Side-chain changes in an antibody Fv against a bacterial YlxR domain-containing protein

Target, a bacterial YlxR domain-containing protein: MLRKKQVTKNWNKNRSESLSTVKKIPQRQCVGCQQMKSKKEMIRVLHTAENEFILDPTGKKSGRGAYICPDAECLNKAIKNKGLERSFKQAIPKEVYENLQKELAEIENR

Starting antibody Fv: VH: QITLKESGPTLVKPTQTLTLTCTFSGFPGSISDEAISWIRQPPGKALEWLALIFGNNMSANNPSLKSRLTVTKDTSKNQVVLTMTNMDPVDTATYYCARMGDSADFDYWGQGTLVTVSS VL: DIQMTQSPSSLSTSVGDRVTITCRASQGISKLLAWYQQKPGKAPKLLIYEASNLHSGVASRFSGSGSGTDFTFTISSLQPEDVATYFCQQTLLFRGTFGQGTKLEIK

Computed backbone of the complex, before any changes:
């Protein structure tokens, strides 16, 4: 019965040596399709302190974020199911959705 | 100190493809999470946004130039590359790369490189 | 697209004078606006972000104000080294549009 301790010891050393080159990418639920996906596959929608709802290309801007796939289908689902409004706990103006649709159409996935 | 520098040809003939490279120096690690934009300025005219590569490596192009532009990130070299096809004399401008800051402004700019498109 | 209109397009004034430049957005952008200085032959330099916040290392004679569609950039006492073109940028949408610029000269 022993041997578990040997496995755990090795994983700690490997993690510390790879910190600068490999990061674990957190997952988030898309507010449109409800699938769990890497943050790298989605676009952050941010509610700013100035009460604006914007896309955040940096992923670093202060505020509460929600995540959505970069396609019109997921945005349409989020509008229909009010997924963004539930995430931000307030109504979202029609012109905000129009801006989001326009910006999403300009994004090309890599 | 973080610096950006544009490099590439300064003279291009009409119809040729322009390739510009933005190289980051003095950066304390990888540019893998940085959002970087290409912006141009024709002589004596306003700045024009060309393209943005996101922190997550998605990208967006100016819709009026969309089919002509490709932007990519090479994190192993701390470089961002712009390719612009079918160059025309109206594309003569100074080309800048700039880092997008946390407030979506551009807080670091390269010095710029003048690209002249002429026969 | 959000159009940014600056006024005036050029300005000539004396050292020590107060300078005011305005920027108007074609739609509401809250406080999501930046101001830049560009000296001849040089890259733009960020002065002010989110309408009123001074960027690190920028002299305190520069300031900004406004919200919504109307924004003001001010130099409280013009110095000789402030000769440049100044322009605004909306930062609401990621393809930020720039104003056409205001060229500032000394009499």
């Amino acid at each position: 019965m022993l041997r578990k301790k040997q496995v755990t010891k090795n994983w700690n050393k490997n993690r510390s040596e790879s910190l600068s080159t490999v990061k674990k990418i957190p997952q988030r639920q898309c507010v449109g399709c409800q699938q769990m996906k890497s943050k790298k596959e989605m676009i952050r929608v941010l509610h700013t302190a100035e009460n604006e709802f914007i896309l955040d290309p940096t992923g670093k801007k202060s505020g509460r974020g929600a995540y959505i796939c970069p396609d019109a289908e997921c945005l349409n689902k989020a509008i229909k199911n009010k997924g963004l409004e539930r995430s931000f706990k307030q109504a979202i103006p029609k012109e905000v959705y129009e801006n989001l649709q326009k910006e999403l159409a300009e994004i090309e996935n890599r | 100190q973080i610096t950006l520098k544009e490099s590439g040809p300064t003279l291009v003939k009409p119809t040729q493809t322009l390739t510009l490279t933005c190289t980051f120096s003095g950066f304390p690690g990888s540019i893998s999470d940085e959002a970087i934009s290409w912006i141009r300025q024709p002589p004596g005219k306003a700045l024009e946004w060309l393209a943005l590569i996101f922190g997550n490596n998605m990208s967006a192009n100016n819709p009026s130039l969309k089919s002509r532009l490709t932007v990519t990130k090479d994190t192993s070299k701390n470089q961002v590359v712009l390719t612009m096809t079918n160059m025309d004399p109206v594309d003569t401008a100074t080309y800048y790369c700039a880092r997008m800051g946390d407030s979506a402004d551009f807080d670091y700019w390269g010095q710029g490189t003048l690209v002249t498109v002429s026969s | 697209d959000i159009q940014m209109t600056q006024s005036p397009s050029s300005l000539s004034t004396s050292v020590g004078d107060r300078v005011t430049i305005t920027c108007r957005a074609s739609q509401g952008i809250s406080k999501l606006l930046a101001w830049y200085q560009q000296k001849p032959g040089k890259a733009p330099k960020l002065l002010i972000y989110e309408a009123s916040n001074l960027h690190s290392g920028v002299a305190s004679r520069f300031s900004g104000s406004g919200s919504g569609t109307d924004f003001t950039f001010t130099i409280s006492s013009l110095q000789p080294e402030d000769v440049a073109t100044y322009f605004c940028q909306q930062t609401l949408l990621f393809r930020g549009t720039f104003g056409q610029g205001t060229k500032l000269e000394i009499k």

Binder residues are marked HC (heavy chain) or LC (light chain), and unmarked residues belong to the target. Numbering runs sequentially along each chain rather than by an antibody scheme. Every structure and binding effect here is computed, not measured.

The site includes nonpolar residues (Ile43, Leu55, Pro57, Pro70, Ile107), lysines (Lys40, Lys60, Lys61) and glutamates (Glu50, Glu52, Glu103, Glu106). CDR-H2 lies against the stretch from Lys40 to Ile43 and the target's C-terminal tail. CDR-L1 faces Glu50 and Glu52, while CDR-L3 reaches the helix carrying Glu103 and Glu106.

1. Q: LC L32W enlarges a CDR-L1 leucine that rests against Glu52. Claim: this variant is a better binder than the start. Agree or disagree? A: Agree, it is predicted to bind better and becomes the current lead. LC Trp32 contacts Thr48 and Lys61 and hydrogen-bonds to Glu52. The indole's broad face and donor nitrogen probably outweigh a lost salt bridge between LC Glu50 and the target's Lys61.

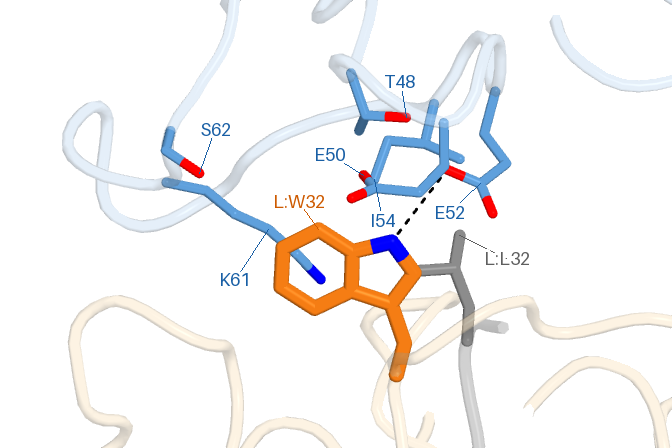
LC L32W near Thr48, Glu52 and Lys61, with the old side chain gray, the new one orange and target residues blue. Throughout, dashed lines are the polar contacts of just the one model drawn; only those that persist from model to model count as bonds in the text.

2. Q: LC Phe94 in CDR-L3 touches Leu55, Pro57 and Ile107. Following LC F94Q, how does binding compare with the current lead? A: Predicted binding improves, and the change is kept. Of those partners, LC Gln94 retains only Pro57, which hardly explains the gain. Rearrangement at Lys40 may contribute: it gains hydrogen bonds with HC Ser32 and HC Asn56 while losing its bond with HC Gly55.

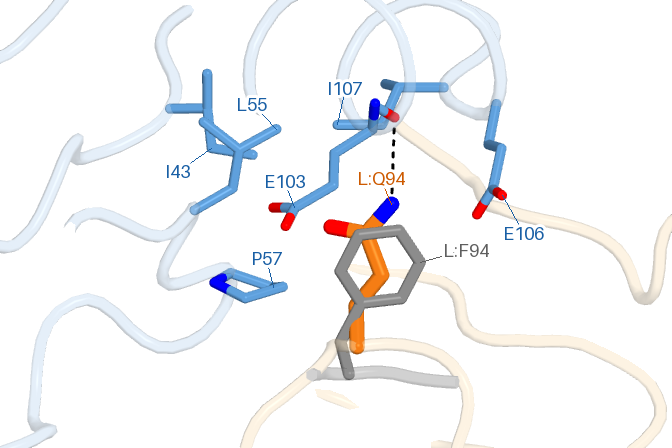
LC F94Q beside Leu55, Pro57 and Ile107.

3. Q: HC Phe54 in CDR-H2 sits among Ile43, Pro57 and Ile107. After HC F54K, how well does the design bind? A: Less well, by prediction, so the lead stands. The binder shifts, and the lysine hydrogen-bonds to the backbone of Asp56 and Pro57. Those bonds apparently cannot replace an aromatic ring on a nonpolar patch.

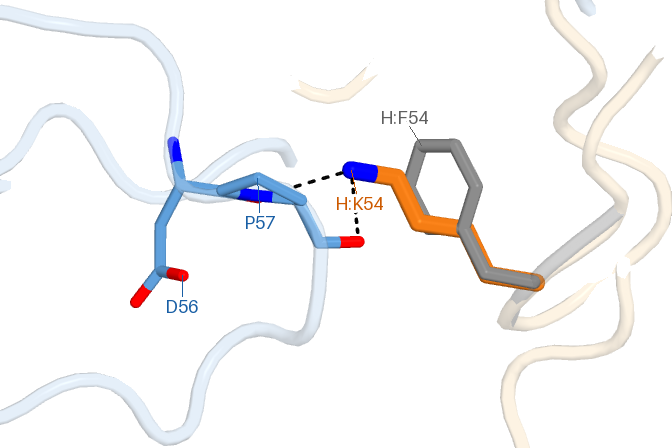
HC F54K with Asp56 and Pro57, the old binder overlaid on the new pose.

4. Q: HC F54D/N56D replaces that phenylalanine and a nearby asparagine, which lies against Lys40 and bonds to its backbone. Is this variant a better binder than the current lead? A: No, it is predicted to bind far worse and is dropped. No reliable binding arrangement emerges. Charge on the nonpolar patch is a plausible cost, but neither change is tested alone.

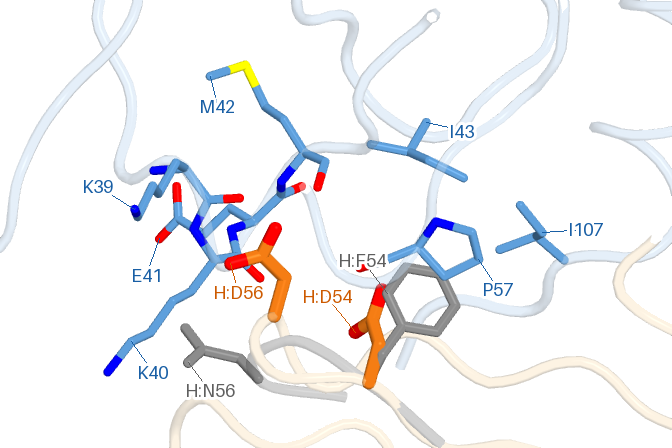
HC F54D/N56D placed on the earlier pose, near Lys40, Ile43, Pro57 and Ile107.

5. Q: HC Ser59 in CDR-H2 pairs backbone to backbone with Glu108. Following HC S59T, how does the binder compare with the current lead? A: Modelled binding is far worse, so serine stays. The backbone bond survives, but HC Leu52 loses Pro57, HC Phe54 exchanges Ile43 for Thr58, and the bonds to Lys40 rearrange. Threonine's branching close to the backbone may disturb the loop.

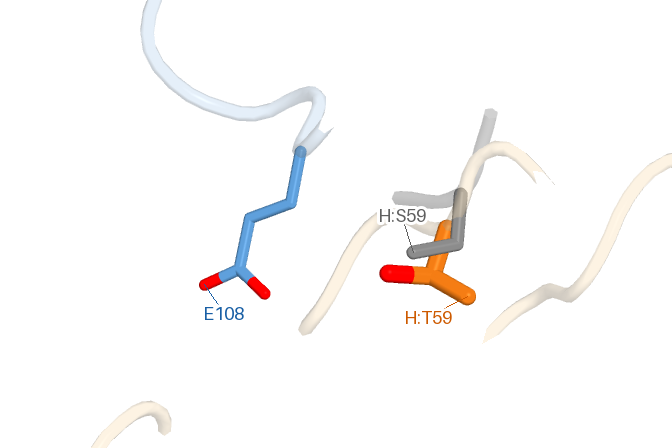
HC S59T next to Glu108.

6. Q: HC F54D/M58L alters the ring on the nonpolar patch and a CDR-H2 methionine touching Glu41, Met42, Pro70, Ile107 and Asn109. How well does this design bind? A: Far less well, the prediction says, and it is set aside. The binder cannot be placed with confidence. Lost nonpolar packing is a likely cause, though each change's share is unclear.

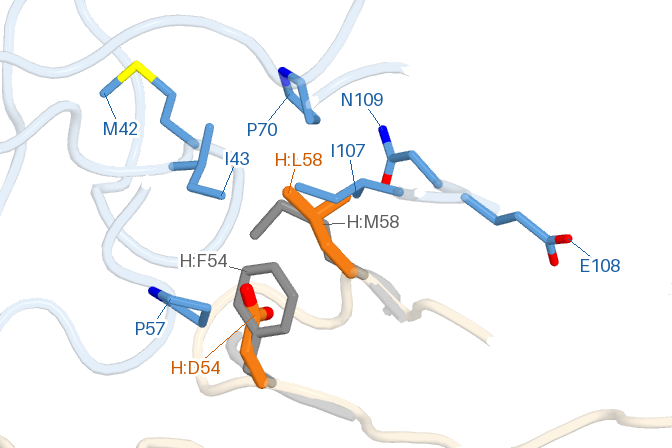
HC F54D/M58L placed on the earlier pose, among Met42, Ile43, Pro57, Pro70 and Ile107.

7. Q: LC I29Y replaces a CDR-L1 isoleucine that only grazes Glu52. Claim: the variant beats the current lead. Agree or disagree? A: Disagree; predicted binding is about equal, and the lead is unchanged. LC Ser30 adds a backbone hydrogen bond to Glu52, but the tyrosine itself remains marginal, probably too peripheral to matter.

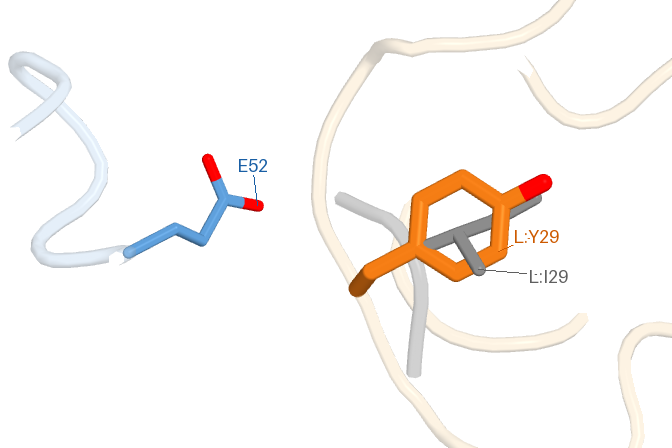
LC I29Y near Glu52.

8. Q: HC S59N changes the serine paired with Glu108's backbone. How does binding compare with the current lead? A: It is computed to be comparable, and the change is not kept. The backbone bond persists, and HC Lys66 gains a salt bridge with Glu108. Asparagine, neutral and unbranched at its beta carbon, may fit much as serine does.

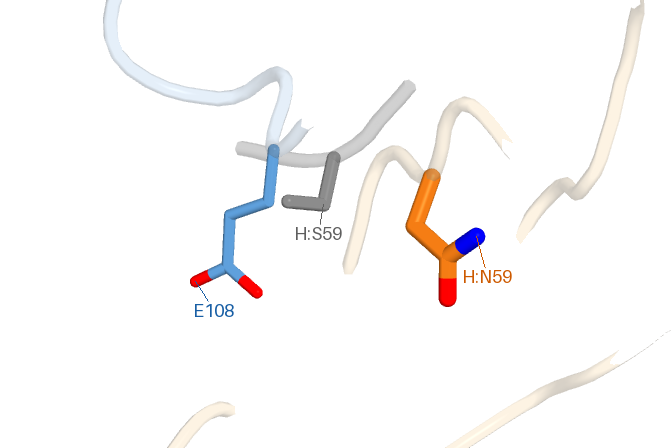
HC S59N next to Glu108.

9. Q: LC Trp32 contacts Thr48 and Lys61 and hydrogen-bonds to Glu52. After LC W32M, how well does the design bind? A: It is expected to bind less well, so tryptophan stays. Methionine keeps only Thr48, while LC Ser30 loses its bond to Glu52 and LC Lys31 releases the target's Glu50. The rigid ring seems to support its neighbours' contacts too.

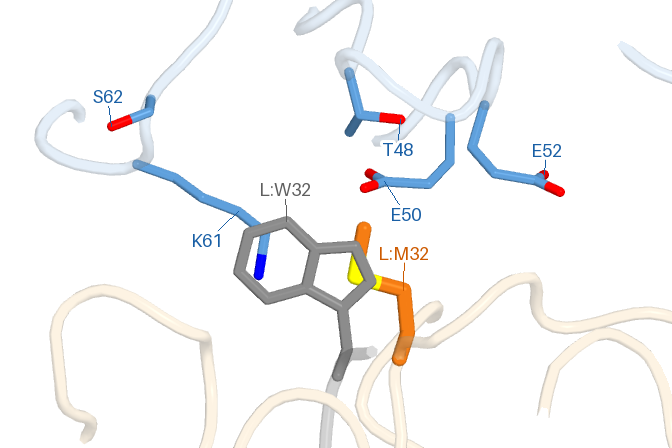
LC W32M among Thr48, Glu50, Glu52 and Lys61.

10. Q: HC S32G removes a CDR-H1 hydroxyl that hydrogen-bonds to Lys40. Claim: this makes a better binder. Agree or disagree? A: Disagree; the prediction is about level, and the lead holds. Glycine scarcely reaches Lys40, suggesting that the serine's bond contributes little.

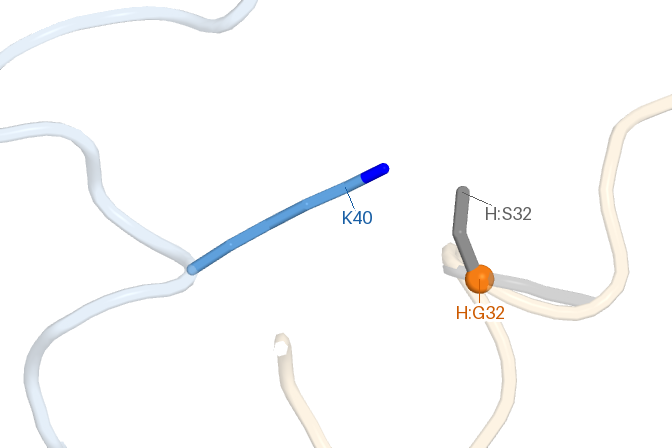
HC S32G near Lys40, the old binder overlaid on the new pose.

11. Q: LC Lys31 in CDR-L1 lies against the target's Glu50 and forms a salt bridge with it. Following LC K31Y, how does the binder compare with the current lead? A: It is predicted to bind worse and is discarded. Tyrosine preserves the contact but cannot pair charges, so the positive charge is probably what counts.

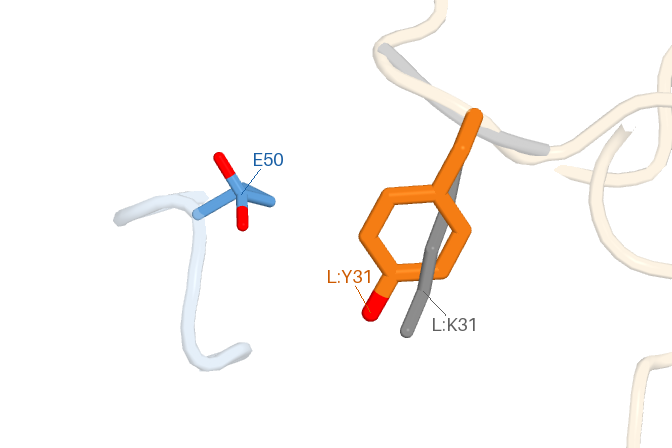
LC K31Y by the target's Glu50, the old binder overlaid on the new pose.

12. Q: HC S59K puts lysine at the position paired with Glu108's backbone. How well does this design bind? A: Far less well in the model, and serine is retained. The backbone bond remains, and HC Met58 loses touch with Glu41. A long cationic side chain may fit poorly near Arg110, but the contacts do not explain so large a drop.

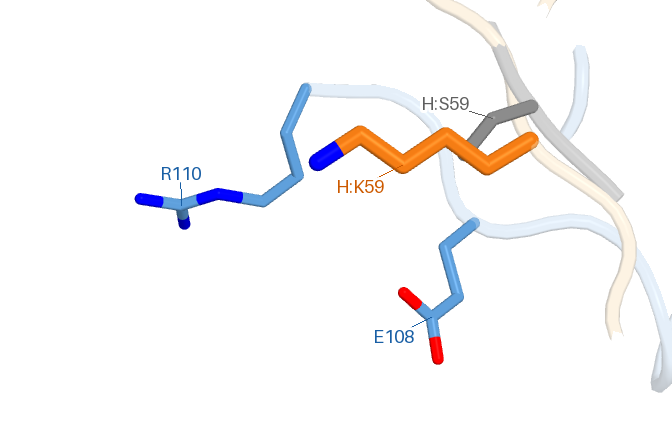
HC S59K beside Glu108 and Arg110.

13. Q: HC D33I replaces a CDR-H1 aspartate salt-bridged to Lys40. Claim: the variant outperforms the current lead. Agree or disagree? A: Disagree; computed binding is about equal, and aspartate stays. Isoleucine merely brushes Ile25. The lost bridge may be worth little because water competes for both charges.

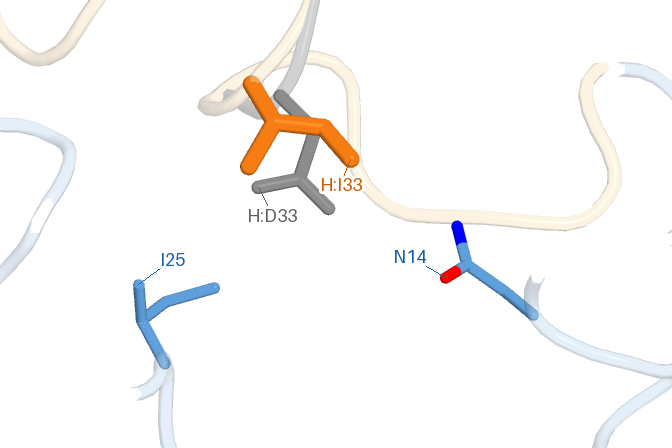
HC D33I with Asn14 and Ile25, the old binder overlaid on the new pose.

14. Q: HC M58E/LC T91W changes the methionine beside Met42 and Pro70 and a CDR-L3 threonine whose backbone bonds to Lys61. How does binding compare with the current lead? A: It is predicted to be far worse, and neither change is kept. No dependable complex is modelled. Glutamate near Glu41 could be repelled, or tryptophan could crowd the interface; this design cannot distinguish them.

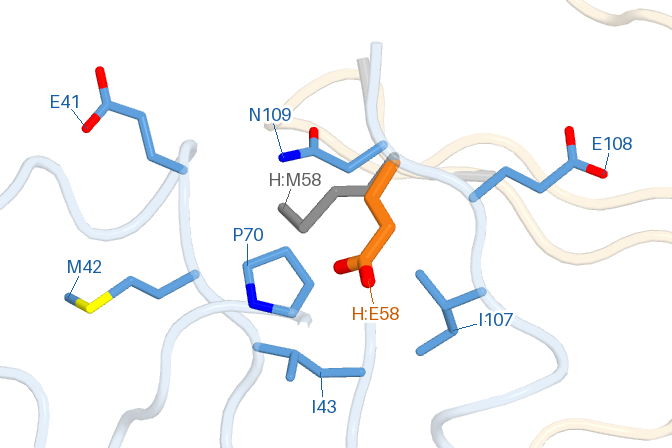
HC M58E placed on the earlier pose, near Glu41, Met42, Pro70 and Ile107.

15. Q: In CDR-L3, LC Leu92 touches Glu52 and Ile54 and bonds through its backbone to Lys61, while LC Gln94 touches Pro57. After LC L92K/Q94F, how well does the design bind? A: Better, by prediction, and it becomes the current lead. LC Lys92 keeps the leucine's contacts, LC Phe94 regains Leu55 and Ile107, and LC Arg95 settles against Glu106. This design differs from the lower-ranked design 1 only by LC L92K, so lysine appears helpful alongside the phenylalanine. Its charge may complement Glu52, although no salt bridge appears.

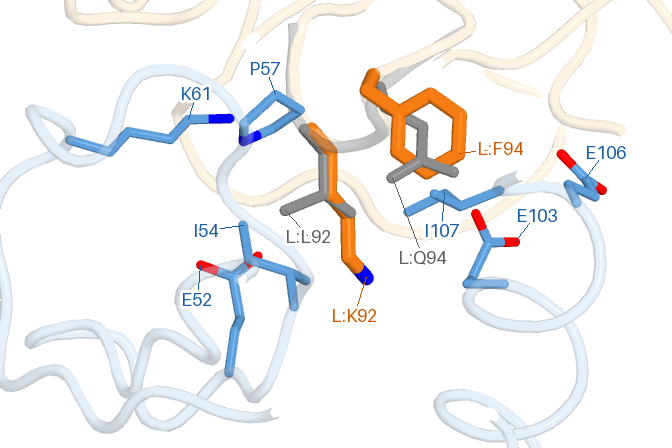
LC L92K/Q94F among Glu52, Ile54, Pro57 and Ile107.

16. Q: HC M58D replaces the methionine now touching Glu41, Met42, Pro70 and Asn109. Claim: this improves on the current lead. Agree or disagree? A: Disagree; predicted binding is far worse, and methionine stays. The binder's placement is too uncertain to read contacts. A short, charged side chain probably cannot supply methionine's nonpolar packing.

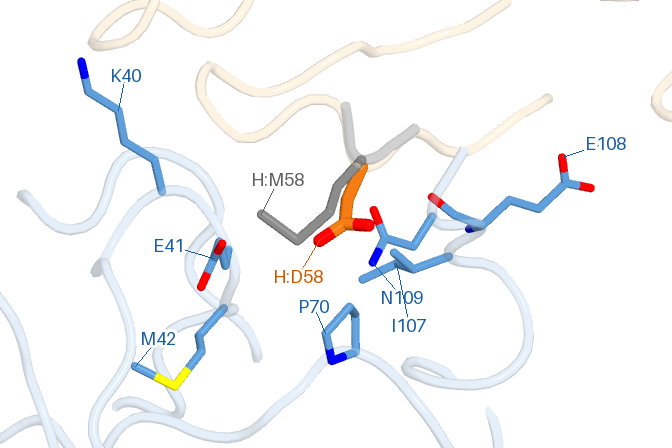
HC M58D placed on the earlier pose, near Glu41, Met42, Pro70 and Asn109.

17. Q: HC M58L keeps that position beside Met42 and Pro70 nonpolar. How does the binder compare with the current lead? A: It is modelled as far worse and is dropped. Leucine retains Pro70 and Asn109 but trades Glu41 and Met42 for Ile43 and Ile107, and HC Asn56 loses its backbone pairing with Lys40, bonding through its side chain instead. Methionine's length and flexibility seem to matter beyond its hydrophobicity.

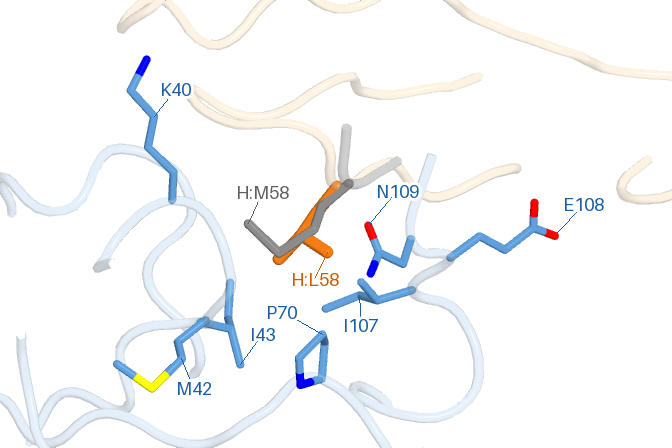
HC M58L among Met42, Ile43, Pro70, Ile107 and Asn109.

18. Q: LC Leu93 in CDR-L3 leans on Glu103. After LC L93F, how well does the design bind? A: About as well as before, by prediction, so the lead remains. Phenylalanine meets the same glutamate, and its extra bulk apparently finds nothing more to cover.

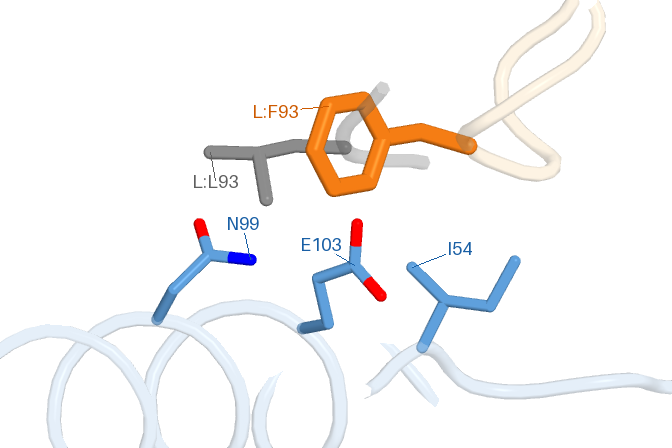
LC L93F near Ile54, Asn99 and Glu103.

The best overall is design 15, which carries LC L32W/L92K and is predicted to bind far better than the start: VH: QITLKESGPTLVKPTQTLTLTCTFSGFPGSISDEAISWIRQPPGKALEWLALIFGNNMSANNPSLKSRLTVTKDTSKNQVVLTMTNMDPVDTATYYCARMGDSADFDYWGQGTLVTVSS VL: DIQMTQSPSSLSTSVGDRVTITCRASQGISKWLAWYQQKPGKAPKLLIYEASNLHSGVASRFSGSGSGTDFTFTISSLQPEDVATYFCQQTKLFRGTFGQGTKLEIK

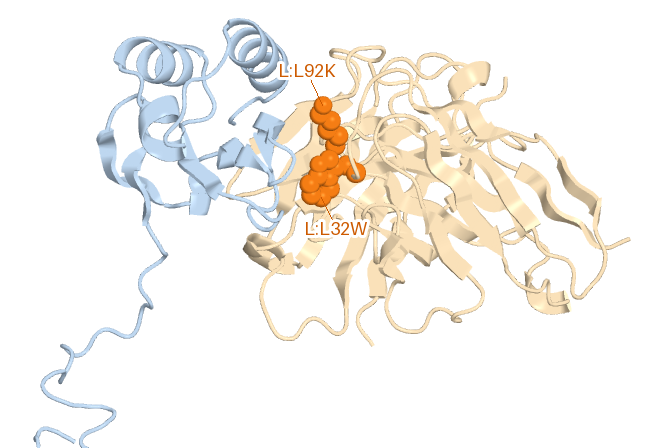
The final complex, with the target pale blue, the binder pale orange and side chains that differ from the start as orange spheres.

The predictions favor a closely fitted CDR-H2: phenylalanine at HC 54 against Ile43, Pro57 and Ile107, flexible methionine at HC 58 beside Met42 and Pro70, and serine or asparagine at HC 59, whose backbone pairs with Glu108. They disfavor the charged replacements tried at these positions, and even conservative ones such as HC M58L and HC S59T.

Facing the target's Glu50 and Glu52, they favor tryptophan at LC 32 and lysines at LC 31 and LC 92; giving up the indole or the LC 31 charge is costly. LC 94 accepts glutamine or phenylalanine, with glutamine preferred when LC 92 is leucine. The changes tried at HC 32, HC 33, LC 29 and LC 93 make little predicted difference, so these positions appear to leave more freedom.